A two-helix minibinder for a bacterial heptose guanylyltransferase

A site that mixes nonpolar loop residues with charged helical surfaces poses a problem of balance: a partner has to cover hydrocarbon while leaving nearby charges paired or solvated. Bacterial D-glycero-alpha-D-manno-heptose 1-phosphate guanylyltransferase presented such a site to a 68-residue minibinder. All structures and binding outcomes described here were computed, not measured.

Target sequence: MKALILAGGKGSRLQPYTTVLPKPLMPVGEDPILSIVLQQLAHAGIQEVILATGSLEPLFRAVFENGQRYGIHLEYSTETHPLGTAGPIAQVLDKLEDHFLVMNGDLLTTLSYRNFFESHLASGAALTIAAAHREVPIDFGVLEVDARGCLEAFHEKPVHSFDVSMGIYAMQRQAVAPFLKKGEAMDFPELVQCLLKNGKPVHCYREDCFWLDIGRVEDYRLANEIIETRKSEFIPEK

Starting binder: SRRRYLEYLKGMLRRVLIFLDKFLRKLNYQLRNGSAVVREEARQAKAMLEGFKGESQAEFDATVAALQ

Here is the predicted structure of the unmutated complex.
């Protein structure tokens, strides 16, 4: 099984920029975030990984080398110009298998990559999106009002639920290949729209798991607290 | 809130600087003992990390000054 990890791009730094390290290399506990991801993939039996990198590739090579200490084989794919989130797939498509993972390199999650990939295979989907359940409480009374201004419903402190993308995808090579051209920039929403427009099945995989989008310093502090107290949930013992 | 935010920034910078020092020690070892390919990769990485360390400290110092 193979995975492509997106380790370059514009959104790879924490806000505010009080460090210039890319997020996949930011230490959580003693180790880079990406080292947690690689160990999780190895545990799930995903032992061949390609890193899509840019101008900072020397840092990744020096830290991760060929991946052998994580139980994986790690290759590097260098972007010479911005390709977006889906464009890097085209660059390595001939090195990927009939089904493969694509994901961000800065994820802190307990998602079962094995269950996710098996669900994708069983579904026959062209592309499967890992979805996290997100609840958004509203600390107010929410009013439903008709066109005449009459109250139709009063919801005291409702909780809204959403399925949101975790930045983890499984894909069938043959199904996505027609929409991917080498050297052409593309983002995941565009690829998904191409699949939907052409009647290709796009599935969502739901799992109740931990998922933290590390965008700001407050998130980084939380990530470190979580790893220091709950490490075994993220990095399985052999 | 401003004080707590500054506490979080200081914590993040400390972790980053500790990691950068540890990583630089690894790169110096690779420069002395690695193959030609490993040495070239280590040289490029070291130059980047030394820049990051200086920029991170300078950016942090500017942020602290602005918050005072």
């Amino acid at each position: 099984m193979k995975a492509l990890i997106l380790a370059g791009g514009k959104g790879s730094r924490l806000q505010p920029y009080t460090t210039v390290l890319p997020k996949p290399l930011m230490p959580v506990g003693e180790d880079p975030i990406l080292s947690i991801v690689l160990q999780q993939l190895a545990h799930a039996g995903i032992q061949e990984v390609i890193l899509a990198t840019g101008s900072l590739e020397p840092l990744f090579r020096a830290v991760f080398e060929n991946g052998q200490r994580y139980g994986i084989h790690l290759e590097y794919s260098t972007e010479t110009h911005p390709l977006g989130t889906a464009g890097p797939i085209a660059q390595v498509l001939d090195k990927l298998e009939d089904h493969f993972l694509v994901m961000n390199g800065d994820l802190l999650t307990t998602l079962s990559y094995r269950n996710f990939f098996e669900s994708h295979l069983a579904s026959g989907a062209a592309l499967t999106i890992a979805a996290a359940h997100r609840e958004v409480p509203i600390d107010f009374g929410v009013l439903e009002v008709d066109a005449r201004g009459c109250l139709e419903a009063f919801h005291e402190k409702p909780v809204h639920s959403f399925d949101v993308s975790m930045g983890i995808y499984a894909m069938q090579r043959q199904a996505v290949a027609p929409f991917l051209k080498k050297g052409e920039a593309m983002d995941f929403p565009e690829l998904v729209q191409c699949l939907l427009k052409n009647g290709k099945p796009v599935h969502c995989y739901r799992e109740d798991c931990f998922w933290l989008d590390i965008g700001r310093v407050e998130d980084y502090r939380l990530a470190n607290e979580i790893i220091e107290t709950r490490k075994s949930e993220f990095i399985p013992e052999k | 809130s401003r004080r707590r935010y500054l506490e979080y920034l200081k914590g993040m910078l400390r972790r980053v600087l500790i990691f950068l020092d540890k990583f630089l020690r690894k790169l110096n070892y690779q420069l002395r003992n690695g193959s030609a390919v490993v040495r070239e990769e280590a040289r490029q990485a070291k130059a980047m990390l030394e820049g990051f360390k200086g920029e991170s400290q300078a950016e942090f110092d500017a942020t602290v000054a602005a918050l005072q």

The binder's first helix ran from target Val217 and Arg221, across Met26 and Pro27, to Glu65. Its second helix returned past target Arg61, Pro58 and Leu59 to Tyr17. Each round introduced mutations into the template, the best design up to that point, and only a variant that ranked higher replaced it.

The first round tested R15K/E59W. Binder Arg15, in the first helix, lay against target Tyr220, hydrogen-bonded to Asn224 and paired with Glu228; Glu59, in the second, touched target Tyr17 and Thr18. Predicted binding was essentially unchanged. Lys15 exchanged the salt bridge for a hydrogen bond to the target's Gly29 backbone, and Trp59 bonded to that of Pro16, so gains may have offset losses.

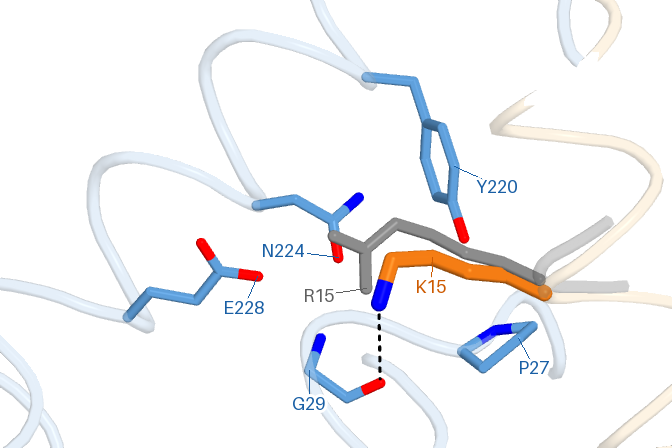
R15K near target Gly29, Tyr220, Asn224 and Glu228, with the old side chain gray, the new one orange and target residues blue. Only one of the repeated predictions is pictured each time, with dashes for its possible hydrogen bonds; the text follows the consensus of the predictions, so the two can differ.

E41Q neutralized a second-helix glutamate that formed a salt bridge with target Arg61. Predicted affinity stayed about level. Gln41 still rested against the arginine, suggesting that the ion pair had contributed little, as is common where water competes for charges.

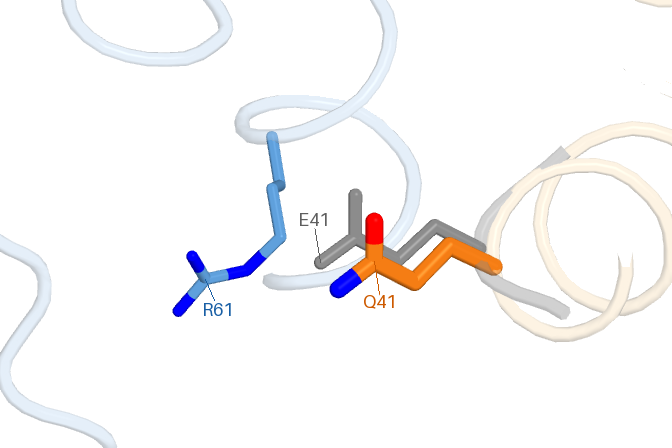
E41Q beside target Arg61.

A45M/L49M altered two second-helix residues that both contacted target Leu59. The variant was predicted to bind about as well as the template. Met49 kept that contact and Met45 reached target Pro58, Arg61 and Ala62, but binder Phe23 lost Ala62, so one contact may simply have displaced another.

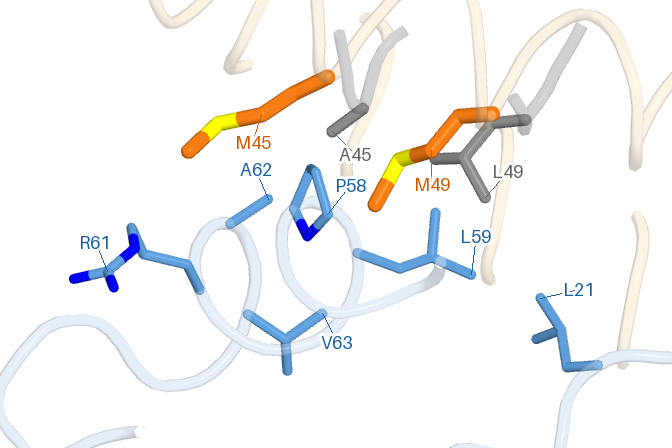
A45M/L49M with target Pro58, Leu59, Arg61 and Ala62.

In Y8W/E59A, the outgoing first-helix tyrosine lay against target Glu218 and Arg221, hydrogen-bonding to the latter, and the glutamate touched Tyr17 and Thr18. Predicted affinity decreased. Trp8 retained only packing against Arg221, Ala59 made no stable contact, and binder Leu9, Met12 and Arg15 each lost some packing. The first helix seemed less well seated, though either mutation could have been responsible.

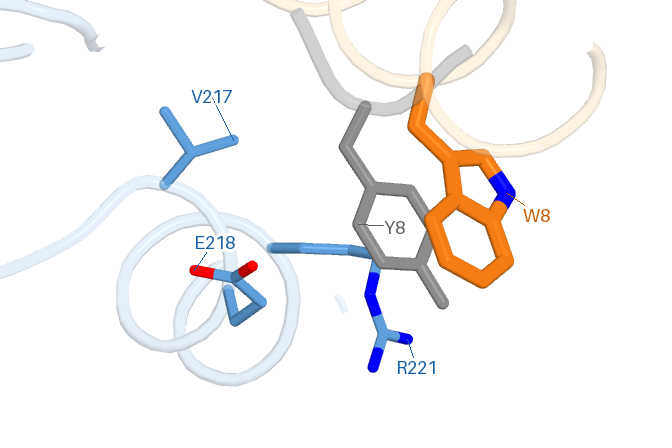
Y8W near target Val217, Glu218 and Arg221.

F19M replaced a ring in the middle of the first helix that contacted target Leu21, Pro27 and Pro32. Predicted binding was improved, and the variant became the template. Met19 lay along target Pro27, Asp31 and Pro32, while binder Val16 gained Leu21 and Pro27. The flexible thioether chain probably followed this loop better than a rigid ring, even though some packing was lost elsewhere.

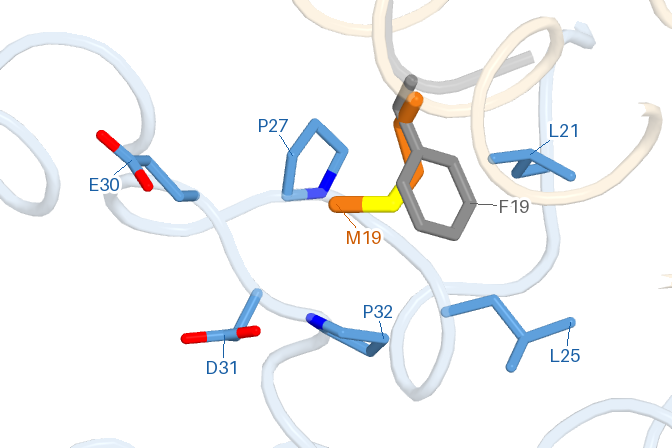
F19M among target Leu21, Pro27, Asp31 and Pro32.

Next came K26F/E55N. Binder Lys26, in the first helix, paired with target Glu65 but also sat near the positive Arg69; Glu55, in the second, only grazed target Thr19. There was no appreciable change in predicted affinity. Phe26 made little contact, while Asn55 hydrogen-bonded to the Thr19 backbone. That bond, or relief of charge repulsion, may have compensated for the missing salt bridge.

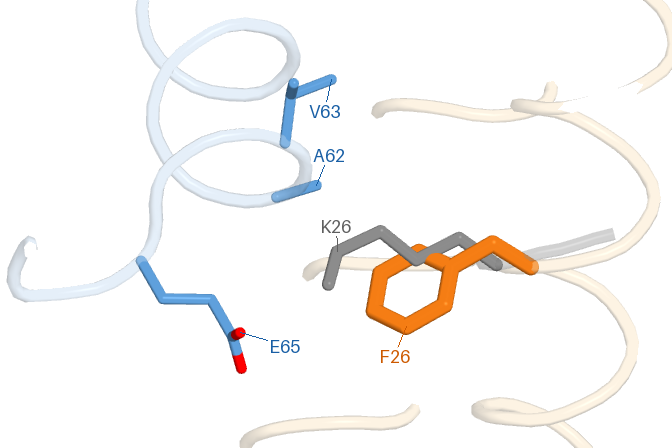
K26F near target Ala62, Val63 and Glu65.

L9N/M48S placed a small polar residue in each helix. Binder Leu9 had contacted target Val217, and Met48 had covered target Leu56 and Pro58. The modelled interface deteriorated sharply. Position 9 formed hydrogen bonds to target Tyr17 and Arg221 but left Val217, Ser48 kept only Leu56, and binder Met12 lost target Met26. The polar bonds apparently could not repay the lost nonpolar burial, although the share of each mutation was unresolved.

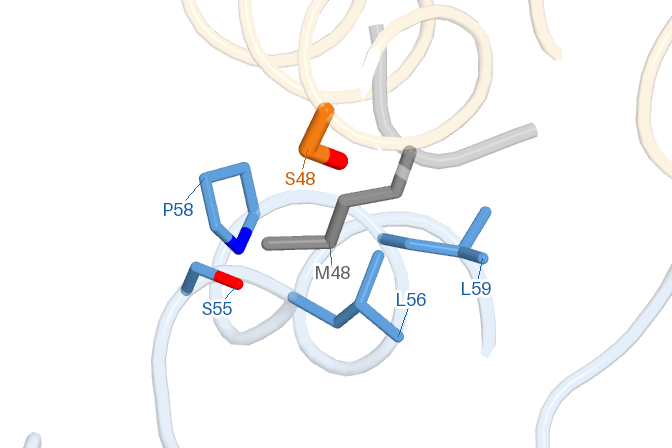
M48S near target Leu56, Pro58 and Leu59, with the old binder superimposed on the new pose.

Y8D put a carboxylate where the tyrosine had rested against target Glu218 and Arg221. Predicted binding remained much the same. Asp8 lost Glu218 but formed a salt bridge with Arg221, plausibly an even trade for the ring's packing.

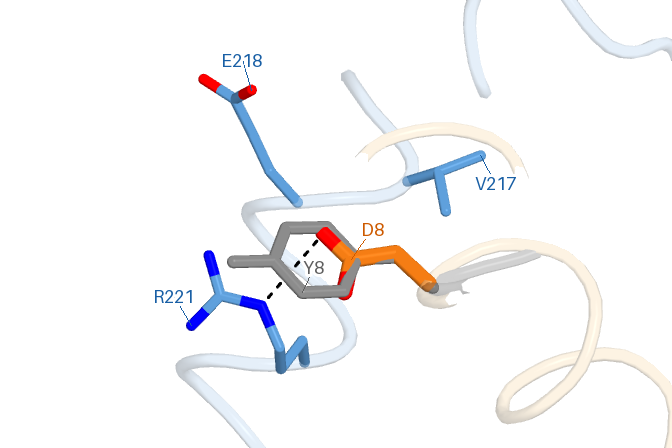
Y8D beside target Glu218 and Arg221.

V16K changed a first-helix valine surrounded by target Val20, Leu21, Met26 and Pro27. The mutation was expected to reduce affinity. Lys16 still touched all but Val20, yet gained no charged partner. The likely cost was stripping water from an ammonium group in nonpolar surroundings.

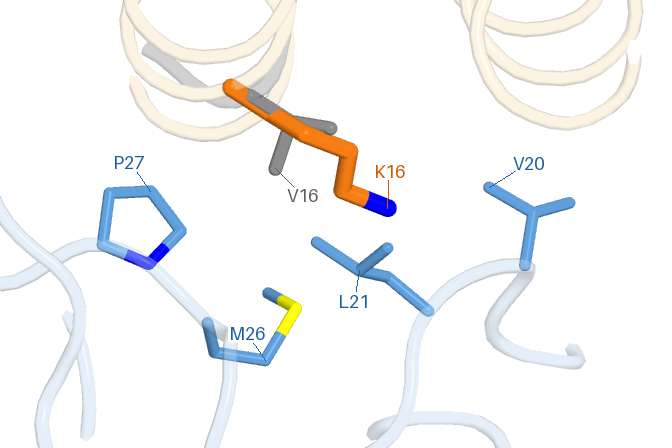
V16K among target Val20, Leu21, Met26 and Pro27.

Y8K substituted lysine for the tyrosine beside target Glu218 and Arg221. This variant was predicted to bind worse. Lys8 touched both residues but brought its positive charge close to Arg221. Since aspartate had been tolerated here, repulsion was a likelier explanation than loss of the ring alone.

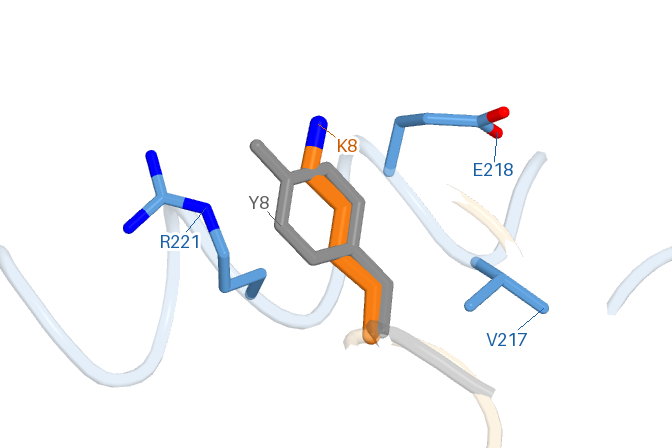
Y8K beside target Glu218 and Arg221.

F52I/E55Y involved the second helix, where Phe52 covered target Val20, Leu21 and Leu56, and Glu55 scarcely reached target Thr19. Predicted affinity held roughly steady. Ile52 kept Val20 and Leu21 but lost Leu56, while Tyr55 settled against Val20, perhaps restoring some of the buried surface.

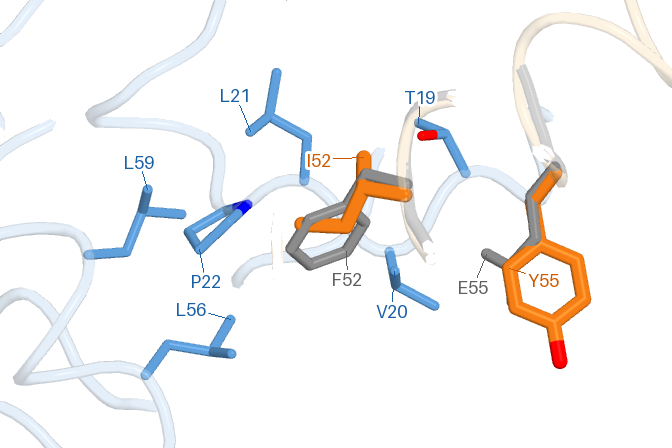
F52I/E55Y with target Thr19, Val20, Leu21 and Leu56.

L20I exchanged a first-helix leucine, in contact with target Leu21, for its isomer. Predicted affinity increased, and the mutation joined F19M in the template. Ile20 touched the same leucine, and binder Val16 lost target Pro27, so the contacts did not explain the gain.

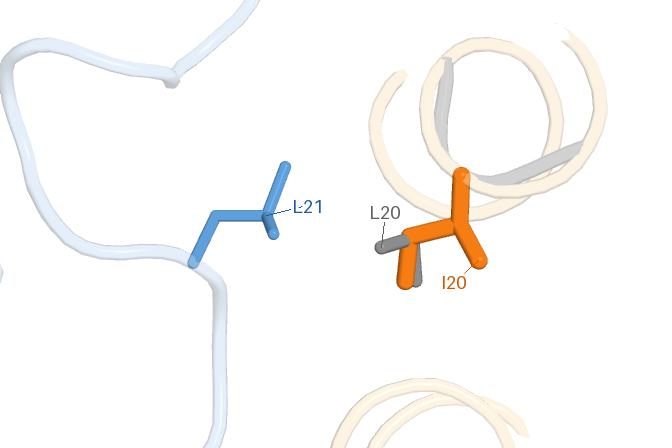
L20I beside target Leu21.

L27V/E41I combined a mutation in each helix. Binder Leu27 had only brushed target Ala62, and Glu41 had rested against target Arg61. The modelled interface improved, and both mutations were carried forward. Val27 remained peripheral, whereas Ile41 covered target Pro58, Arg61 and Ala62, and binder Gln30 gained packing against Ala62. Given the neutral result with Gln41, added nonpolar contact was a more plausible cause than charge removal, but neither mutation was tested alone.

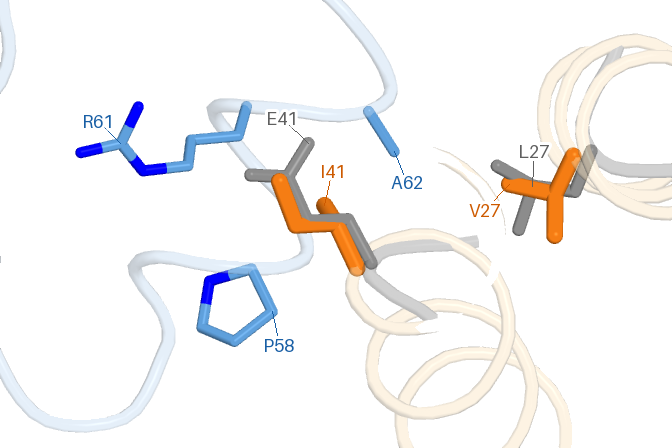
L27V/E41I with target Pro58, Arg61 and Ala62.

L9W enlarged the first-helix residue that contacted target Tyr17 and Val217. Predicted binding was practically unaltered. Trp9 kept both partners, while binder Tyr5 lost its hydrogen bond to Tyr17 and Met12 lost target Leu14. The position seemed to accommodate extra bulk without profiting from it.

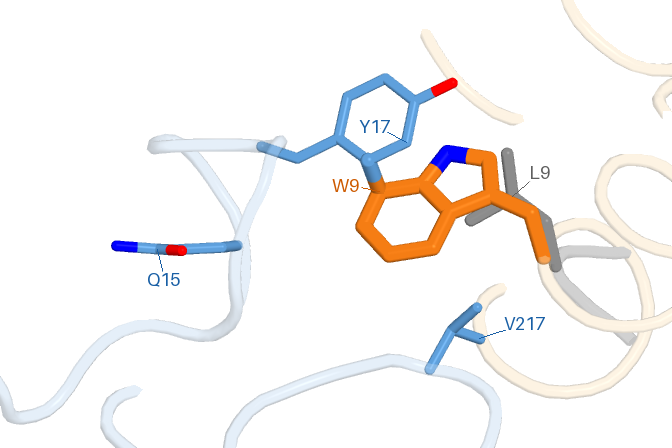
L9W near target Gln15, Tyr17 and Val217.

In M19L/L49M, the outgoing methionine lay along target Pro27, Asp31 and Pro32, and the outgoing leucine touched Leu59. Predicted binding was reduced. Met49 kept Leu59, but Leu19 missed Asp31 and binder Phe23 lost target Leu25, although binder Lys22 gained a salt bridge to Asp31. L49M had appeared earlier in a neutral pair, which tentatively pointed to a preference for an unbranched chain at position 19.

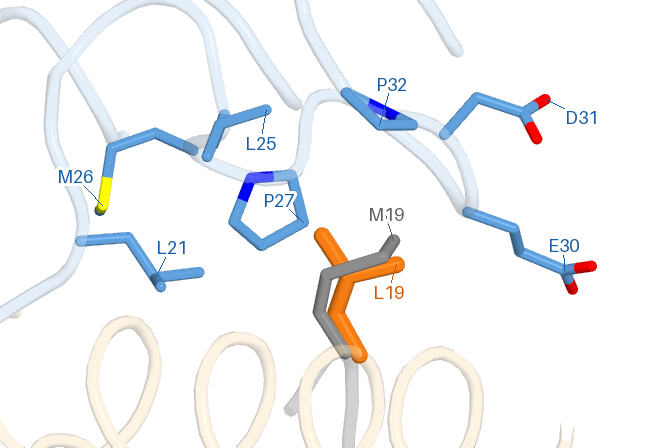
M19L among target Leu25, Pro27, Asp31 and Pro32.

Y5F/R15P altered the early turns of the first helix. Binder Tyr5 had hydrogen-bonded to target Tyr17 and touched Val217, while Arg15 had engaged target Tyr220, Asn224 and Glu228. Predicted affinity decreased greatly. Phe5 had no persistent contact, and Pro15 merely skimmed target Pro27. Proline lacks an amide hydrogen and probably disturbed the helix as well, although its effect could not be separated from loss of the tyrosine hydroxyl.

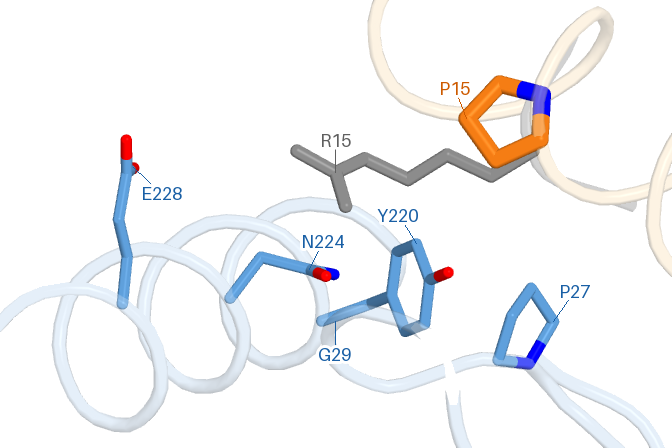
R15P with target Pro27, Tyr220, Asn224 and Glu228.

A45Y/E55N replaced second-helix residues that touched target Leu59 and Thr19, respectively. The variant was predicted to bind far worse. Tyr45 met target Pro58 and Ala62 instead of Leu59, Asn55 bonded to the Thr19 backbone, and binder Gln30 lost its hold on Ala62. Both Asn55 and Met45 had been tolerated in other pairs, so crowding by the rigid ring was a plausible, though unisolated, cause.

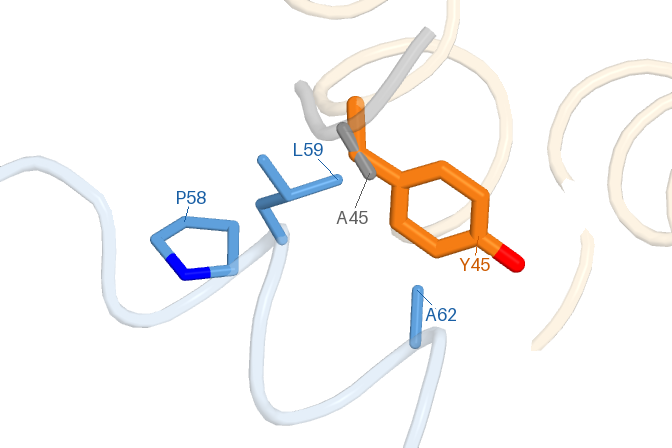
A45Y near target Pro58, Leu59 and Ala62.

Q44V exchanged a second-helix glutamine lying against target Pro58 for a small nonpolar residue. The modelled interface neither improved nor deteriorated appreciably. Val44 kept that contact, suggesting that the amide was dispensable.

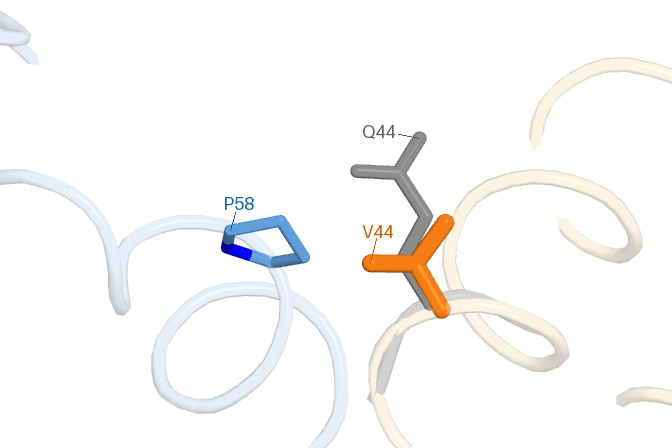
Q44V beside target Pro58.

The best design overall carried F19M/L20I/L27V/E41I. It was predicted to bind far better than the starting binder, and its interface was modelled with confidence.

Final binder: SRRRYLEYLKGMLRRVLIMIDKFLRKVNYQLRNGSAVVREIARQAKAMLEGFKGESQAEFDATVAALQ

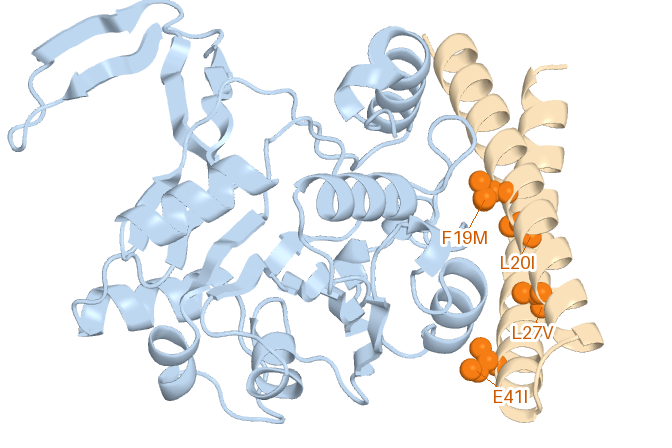
The final complex, with the target pale blue, the binder pale orange and the F19M/L20I/L27V/E41I side chains as orange spheres.

Taken together, the predictions favored a nonpolar binder face spanning both helices. On the first, Leu9 and Met12 covered target Val217, Val16 and Ile20 met target Leu21, and Phe23 reached target Leu25, Pro32 and Val63. Flexible methionine was the best residue tried at position 19, against target Pro27, Asp31 and Pro32. On the second helix, Met48, Leu49 and Phe52 covered the target's nonpolar loops, and Ile41, introduced together with Val27, extended the contact over target Pro58 to Ala62.

Around this face, the favored design kept hydrogen-bonding or charged side chains: binder Tyr5 at target Tyr17, Tyr8 at Arg221, Arg15 at Asn224 and Glu228, and Lys26 and Gln30 at Glu65. Individual salt bridges appeared exchangeable. The predictions disfavored lysine in the nonpolar setting of position 16 or beside target Arg221 at position 8. On the less direct evidence of paired mutations, they also argued against small polar residues at positions 9 and 48, proline within the first helix, and a bulky ring at position 45.